The target was a DUF4936 family protein from Undibacterium.

Target sequence: MNCYIYFKASAGKEAEVLQQERLLQNLMRQAYQQSSGLQRRPTEQDGMHTWMEIYHQVTSDFEQRLELAYAQTGLKQLQSGERHMEYFLDVDLCA

Starting antibody Fv, numbered sequentially along each chain: VH: QVQLQESGPGLVKPSQTLSLTCSFSGFSLSSDYPAVGWIRQPSGKGLEWLAHIYYFDAEQYNPSLKSRLTISKDTSKNQVSLKITSVTAADTAVYFCARSGNNIFIIDSWGQGTLVTVSS VL: DIQMTQSTSSLSASVGDRVTITCRASQSINNALNWYQQKPGKAVKLLIYWASKLQSGVPSRFSGSGSGTDYTLTISSLQQEDFATYFCQQLYNIPWTFGQGTKLEIK

Predicted starting complex, target first:
């Protein structure tokens, strides 16, 4: 089970978002051994970047764990609007 | 046997920089005890979280004070320091250092605090 | 910022009493709440974390409960050494914020 989380933030705050996402990555790895990836769209739209956090092989406790780690960061103050969470299964096309 | 001990100047004049040092023993900043930070308490008032620093070099500051605060560490000496610039009488408080426990999000050990008075 | 309110600043009780101290958050904090004990001249002591979990070495007469915005610290049978100031702290969002404290005094 993989989880994809996306949100918008002001393009002028890219350095701050990166700093807080690095903190979130370290918190998730340190507390829960959960690795993550980070991507954003290559261009801004209406002064905003769209960011995506990528978590592979999440467990049943993942949402609670992420909520607690996220709350320790400054990301809530940096984002515009809500974070969107979507789950995907890996599908084996050769089966 | 875990101990955190704050040291500071006792008295600081307005507009100067307040420097505080936390020396700790019985643990080191590591994946087991990932953060040390600072909390203050003005006389007869509540506690205010100021800042903390992680062993992996991340720092977090109280947003209302961020422009005046600098936290740093010296891992070889088991020390964490805080500087507060441009102090006023509102910065008079007991200053505590504290560490995270084996759960990264929980403060489990505090120093006894050091009083700093800002006065002419 | 999340405001933490302890509506009672002082409480009088006798040894053996059941004591309840309350804490309210200005928004839901999903049990991200700690309770601390403070005595003059001594280090602050963690009692309860995650609203209800007892810290190692803390007597079982201390317990925590609550959810959402309303949280409670209970001392089931008050002991002489329990006269102190108690405060809550939310760890849901930066900045971490504390209640004003409740001073528990001997009656």
């Amino acid at each position: 089970m993989n989880c994809y989380i996306y949100f918008k933030a002001s393009a002028g705050k890219e350095a701050e978002v990166l700093q807080q996402e690095r903190l979130l990555q370290n918190l998730m790895r340190q507390a829960y051994q959960q690795s993550s990836g980070l991507q954003r769209r290559p261009t801004e739209q209406d002064g905003m970047h769209t960011w995506m956090e990528i978590y592979h092989q999440v467990t049943s406790d993942f949402e609670q764990r992420l909520e607690l780690a996220y709350a320790q960061t400054g990301l809530k103050q940096l984002q515009s609007g809500e974070r969107h969470m979507e789950y995907f299964l890996d599908v084996d096309l050769c089966a | 046997q875990v101990q955190l001990q704050e040291s500071g100047p006792g008295l600081v004049k307005p507009s100067q920089t307040l420097s505080l040092t936390c020396s700790f023993s019985g643990f080191s900043l590591s994946s087991d005890y990932p953060a040390v930070g600072w909390i203050r308490q003005p006389s007869g008032k509540g506690l205010e979280w100021l800042a903390h620093i992680y062993y992996f070099d991340a720092e977090q500051y109280n947003p209302s004070l961020k422009s005046r605060l600098t936290i740093s560490k010296d891992t070889s000496k088991n020390q964490v320091s805080l500087k507060i610039t441009s102090v006023t009488a509102a910065d008079t408080a007991v200053y505590f250092c504290a560490r995270s426990g084996n759960n990264i999000f929980i403060i489990d050990s505090w120093g006894q605090g050091t009083l700093v008075t800002v006065s002419s | 910022d999340i405001q933490m309110t302890q509506s009672t600043s002082s409480l009088s009780a006798s040894v053996g009493d059941r004591v309840t101290i309350t804490c309210r958050a200005s928004q839901s904090i999903n049990n991200a709440l700690n309770w601390y004990q403070q005595k003059p001249g001594k280090a602050v002591k963690l009692l309860i974390y995650w609203a209800s979990k007892l810290q190692s070495g803390v007597p079982s007469r201390f317990s925590g409960s609550g959810s959402g915005t309303d949280y409670t610290l209970t001392i089931s049978s008050l002991q002489q050494e329990d006269f102190a100031t108690y405060f809550c702290q939310q760890l849901y969002n930066i900045p971490w914020t504390f209640g004003q404290g409740t001073k528990l005094e001997i009656k």

All structures, gains and losses described here were computed rather than measured.

## Trial 1: Light-chain 30, 94 and 96

The light-chain edits were N to K at position 30, I to T at 94 and W to H at 96. N30 had hydrogen-bonded to target E67. I94 and W96 had rested against target Q72, and I94 had made backbone hydrogen bonds with target A71 and Q77.

These edits raised predicted affinity and were kept. H96 now hydrogen-bonded to target Q72, as did the light-chain Y92 backbone, while positions 30 and 94 lost their hydrogen bonds. A small polar ring may suit the glutamine better than tryptophan, though no edit was isolated.

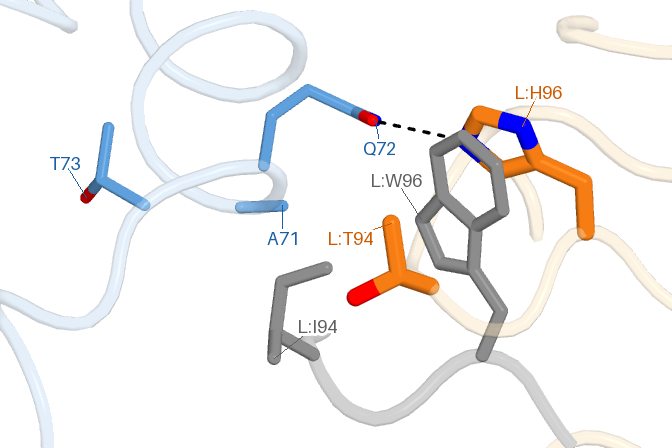
Light-chain I to T at 94 and W to H at 96 (old side chains gray, new orange), beside target A71, Q72 and T73 (blue). Only one of the repeated predictions is pictured each time, with dashes for its possible hydrogen bonds; the discussion ignores those that don't recur across predictions.

## Trial 2: Both CDR3 loops

The edits were heavy-chain N to D at position 103 and I to L at 104, plus light-chain Y to W at 92. N103 had lacked a steady contact, and I104 had touched target L27. Y92 had hydrogen-bonded to target E67 and lain against L68 and A71.

The set yielded a far looser predicted binder, with no reliable pose, and was dropped. Losing the tyrosine hydroxyl beside E67 may have contributed.

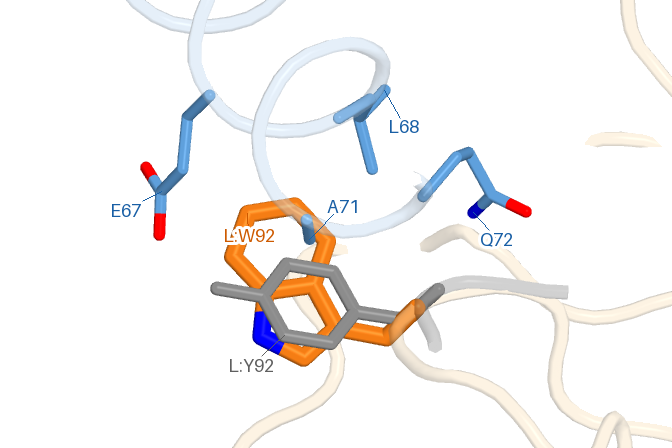
Light-chain Y to W at 92, overlaid on the earlier pose with target E67, L68, A71 and Q72.

## Trial 3: Heavy-chain 31 and 56, light-chain 96

Heavy-chain S to H at position 31 and F to L at 56 came with light-chain H to T at 96. The S31 backbone had hydrogen-bonded to target Q30, F56 had covered target L23 and N26, and H96 had bonded to target Q72.

The computed binding verdict was strongly unfavorable, and the edits were discarded. The antibody could not be placed confidently, perhaps because the smaller side chains at 56 and 96 fell short of their partners.

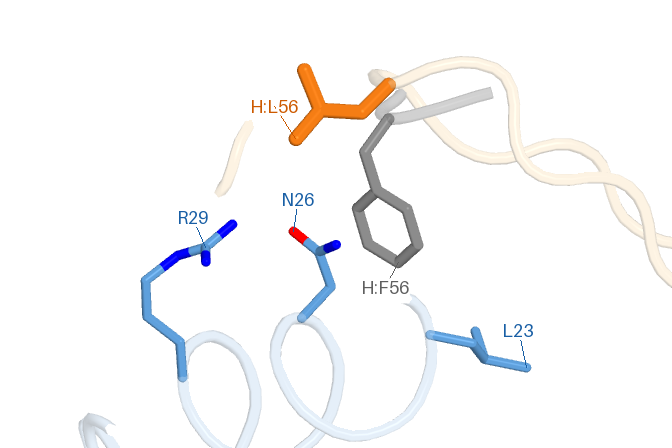
Heavy-chain F to L at 56, overlaid on the earlier pose with target L23, N26 and R29.

## Trial 4: Heavy-chain 105

The sole edit was heavy-chain F to S at position 105, in CDR-H3, where the ring had pressed against target L68 and Q72.

The variant was expected to bind far more weakly than the best design so far and was set aside. No dependable pose emerged. Small, polar serine probably could not replace the ring's broad nonpolar surface.

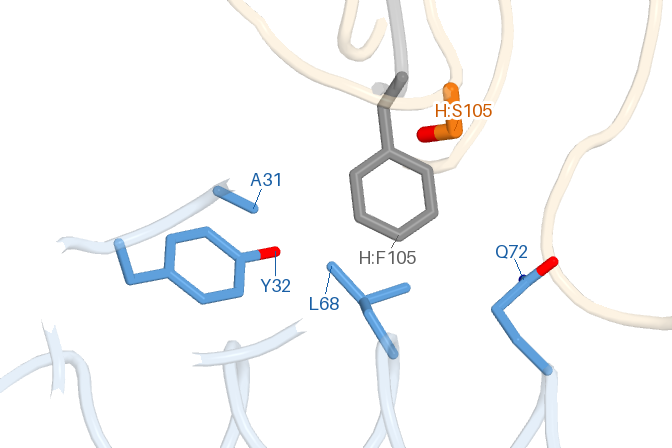
Heavy-chain F to S at 105, overlaid on the earlier pose with target A31, Y32, L68 and Q72.

## Trial 5: Light-chain 30, 93 and 94

Light-chain K to N at position 30 and T to I at 94 restored starting residues, alongside N to R at 93. K30 had leaned on target E67, N93 had grazed target A71 and Q72, and T94 had grazed Q72.

Together they raised modelled affinity and were carried forward. N30 now met target L68, while R93 and I94 still only brushed the target. These modest shifts did not clearly explain the gain.

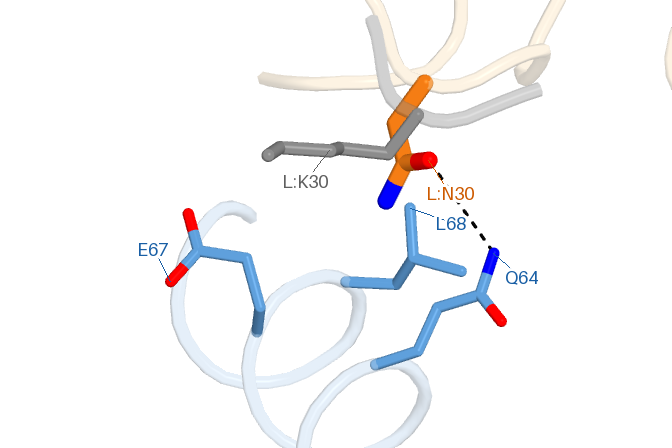
Light-chain K to N at 30, with target Q64, E67 and L68.

## Trial 6: Heavy-chain 56

Heavy-chain F to Y at position 56 added a hydroxyl to the CDR-H2 ring that had lain on target L23 and N26.

The edit yielded a much looser binder in the prediction and was not kept. The pose was uncertain, but the site may lack room or a partner for the polar hydroxyl.

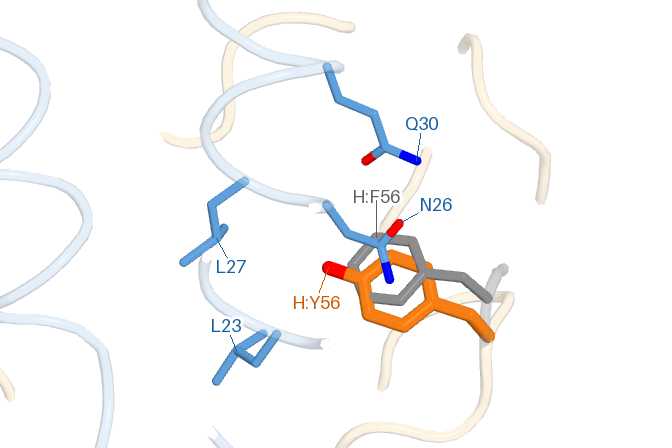
Heavy-chain F to Y at 56, with target L23, N26, L27 and Q30.

## Trial 7: Light-chain 91

The edit was light-chain L to F at position 91, in CDR-L3. L91 had contributed only a backbone hydrogen bond to target Q72.

The predicted binding verdict was favorable, and F91 was retained. It preserved that bond and reached target L68, which light-chain N30 and Y92 no longer packed against. Heavy-chain I104 gained contact with target Q30 and A31, and F105 with A31. The larger ring may have helped both directly and by settling CDR-H3 against the target.

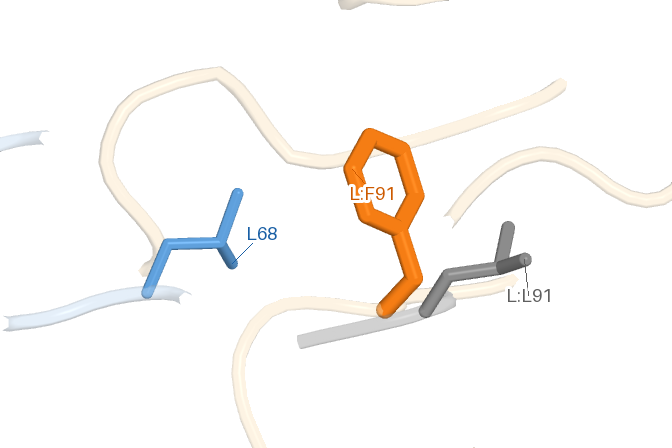
Light-chain L to F at 91, with target L68.

## Trial 8: Heavy-chain 56, light-chain 91

Heavy-chain F to L at position 56 was paired with light-chain F to Y at 91. F56 had contacted target L23 and N26, and the F91 ring had met target L68.

The pair was expected to bind much more weakly than the best design so far and was dropped. It had no convincing pose. Leucine may have covered L23 poorly, or the new hydroxyl may have been ill suited to nonpolar L68.

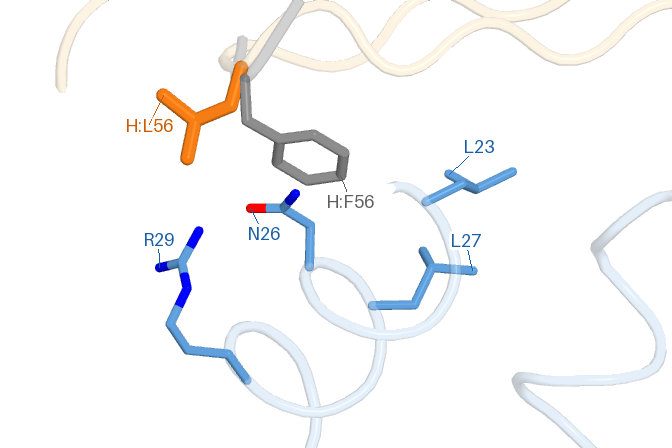
Heavy-chain F to L at 56, overlaid on the earlier pose with target L23, N26, L27 and R29.

## Trial 9: Heavy-chain 104, light-chain 30 and 50

Heavy-chain I to L at position 104 joined light-chain N to T at 30 and W to L at 50. I104 had sat against target L27, Q30 and A31, N30 had skimmed target Q64, and W50 had covered target L68.

These edits sharply lowered predicted affinity and were discarded. L104 kept the same partners, but T30 and L50 had no steady ones. Heavy-chain Y54 lost its packing against target L23, and F105 against A31 and Y32. Removing the large tryptophan from L68 was a plausible cause, though it was not tested alone.

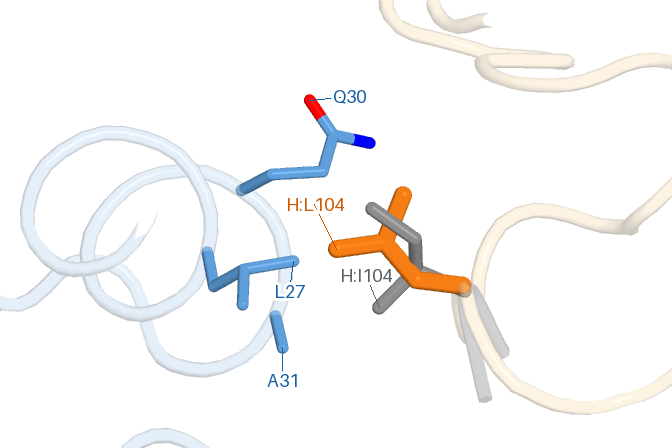
Heavy-chain I to L at 104, with target L27, Q30 and A31.

## Trial 10: Heavy-chain 56 and 58

The heavy-chain edits were F to E at position 56 and A to I at 58. F56 had rested on target L23 and N26, while A58 had only just reached L23.

They yielded a far looser modelled binder with no trustworthy placement, and neither was kept. A charge beside nonpolar L23 was probably costly, and isoleucine may have added crowding.

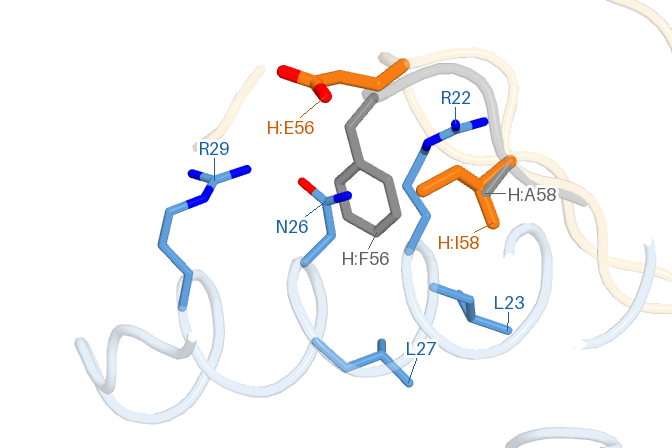
Heavy-chain F to E at 56 and A to I at 58, overlaid on the earlier pose near target R22, L23 and N26.

## Trial 11: Heavy-chain 54

Heavy-chain Y to H at position 54 replaced a CDR-H2 ring that had spanned target L23 and L27.

The computed binding verdict was unfavorable, so Y54 stayed. H54 merely grazed both leucines, and heavy-chain I104 lost contact with target A31. The smaller, more polar ring likely covered this hydrophobic patch less well.

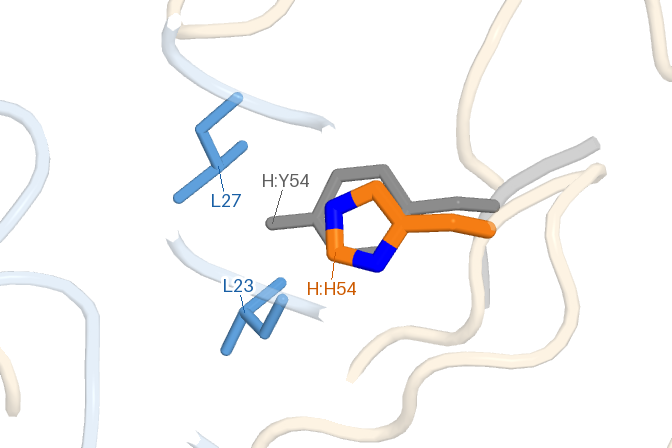
Heavy-chain Y to H at 54, with target L23 and L27.

## Trial 12: Heavy-chain 31, light-chain 91

Heavy-chain S to Y at position 31 accompanied light-chain F to N at 91. The old residues had made backbone hydrogen bonds to target Q30 and Q72 respectively, and F91 had touched target L68.

The variant was expected to bind more weakly than the best design so far and was set aside. Both bonds survived, and Y31 added packing against Q30. However, N91 did not reach L68, and light-chain I94 lost its backbone bond with target A71. Those losses may have outweighed the new contact.

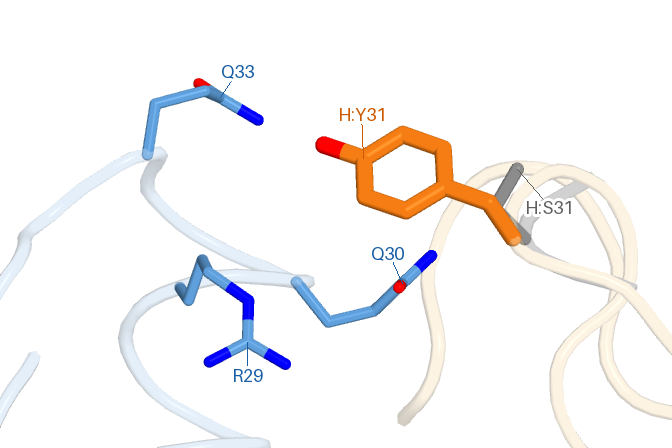
Heavy-chain S to Y at 31, with target R29, Q30 and Q33.

## Trial 13: Heavy-chain 105

The edit was heavy-chain F to Q at position 105. In the best design so far, F105 had nestled among target A31, Y32, L68, A69 and Q72.

This greatly lowered predicted affinity and was not retained. Glutamine, like serine, gave no reliable pose, suggesting that this largely nonpolar site between helical segments needed a hydrophobic side chain.

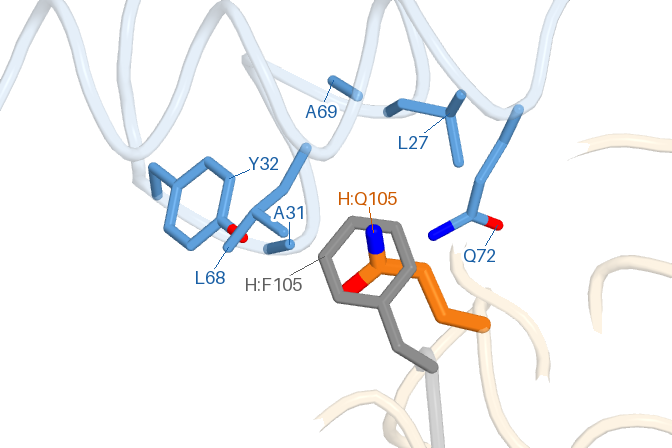
Heavy-chain F to Q at 105, with target L27, A31, Y32, L68, A69 and Q72.

## Trial 14: Heavy-chain 31, 54 and 55

The heavy-chain edits were S to F at position 31, Y to K at 54 and Y to N at 55. The S31 backbone and Y55 had hydrogen-bonded to target Q30, and Y54 had covered target L23 and L27.

The combination yielded a much looser predicted binder and was dropped. Its pose was unresolved. Lysine beside the leucines and a shorter reach toward Q30 could each have hurt.

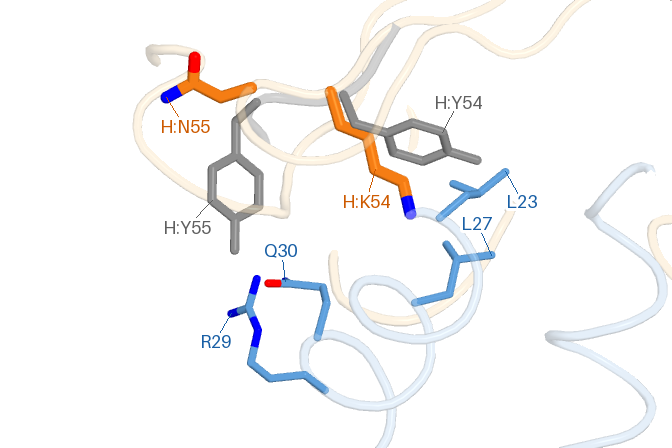
Heavy-chain Y to K at 54 and Y to N at 55, overlaid on the earlier pose with target L23, L27, R29 and Q30.

## Trial 15: Heavy-chain 34 and 54, light-chain 93

Heavy-chain P to G at position 34 and Y to F at 54 came with light-chain R to N at 93. P34 had touched target Q30, and Y54 target L23 and L27. R93 had leaned on target A71, near the like charge of target K76.

The modelled binding verdict was strongly unfavorable, and none was kept. With no credible pose, the cause was unclear. Glycine may have loosened CDR-H1, outweighing any relief of charge repulsion.

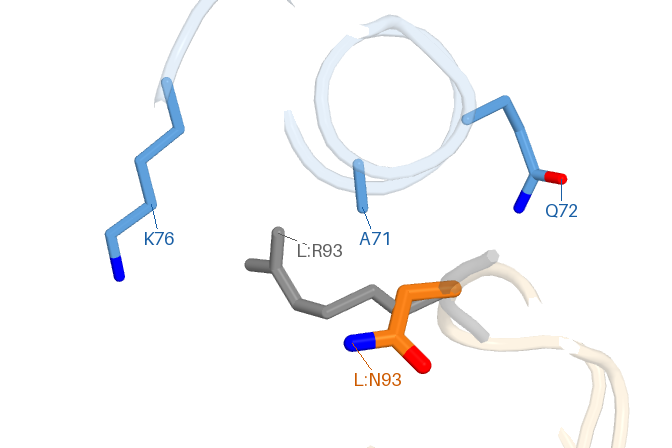
Light-chain R to N at 93, with target A71, Q72 and K76.

## Trial 16: Light-chain 51 and 94

The light-chain edits were A to T at position 51 and I to F at 94. A51 had lacked a steady contact. I94 had rested on target Q72 and shared a backbone hydrogen bond with target A71.

The variant was expected to bind more tightly than the best design so far, and both edits were kept. F94 made the same contacts, and T51 still had no steady partner, so the contacts did not explain the gain.

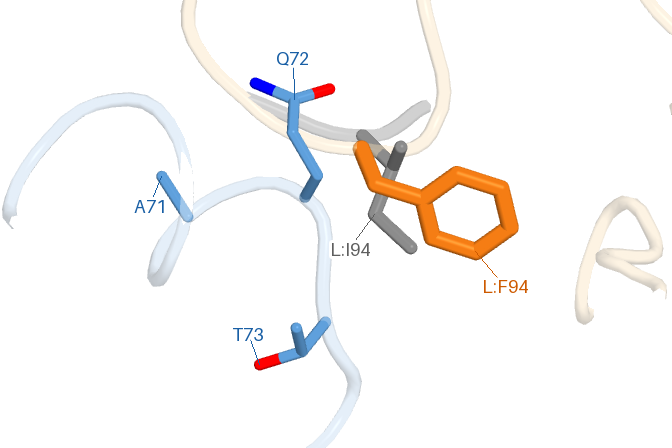
Light-chain I to F at 94, with target A71, Q72 and T73.

## What the predictions favored

The overall best came from trial 16: VH: QVQLQESGPGLVKPSQTLSLTCSFSGFSLSSDYPAVGWIRQPSGKGLEWLAHIYYFDAEQYNPSLKSRLTISKDTSKNQVSLKITSVTAADTAVYFCARSGNNIFIIDSWGQGTLVTVSS VL: DIQMTQSTSSLSASVGDRVTITCRASQSINNALNWYQQKPGKAVKLLIYWTSKLQSGVPSRFSGSGSGTDYTLTISSLQQEDFATYFCQQFYRFPHTFGQGTKLEIK

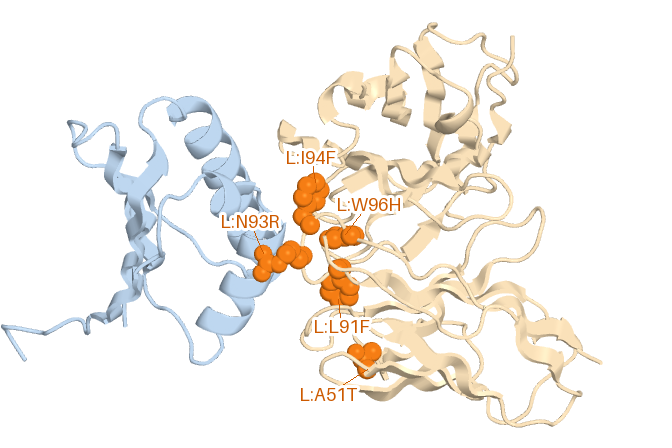
The final complex, with the target pale blue, the binder pale orange and side chains that differ from the start as orange spheres.

This design had a confidently modelled interface and was predicted to bind far better than the start. It differed only in the light chain, at T51, F91, R93, F94 and H96.

On the heavy chain, the predictions favored aromatic Y54 and F56 over target L23, N26 and L27, nonpolar I104 beside L27 and A31, and F105 bridging target A31 and Y32 to L68. Target Q30 was met by P34 and by hydrogen bonds from Y55 and the S31 backbone.

On the light chain, they favored W50 against target L68 and phenylalanine at 91, although its own L68 contact was absent from the final model. Y92 and H96 supplied hydrogen bonds to target E67 and Q72, with R93 and F94 lying along A71 and Q72. Of these light-chain preferences, only F91 was tested alone.

The clearest things to avoid were smaller or more polar replacements for heavy-chain Y54, F56 and F105, including even one added hydroxyl at position 56.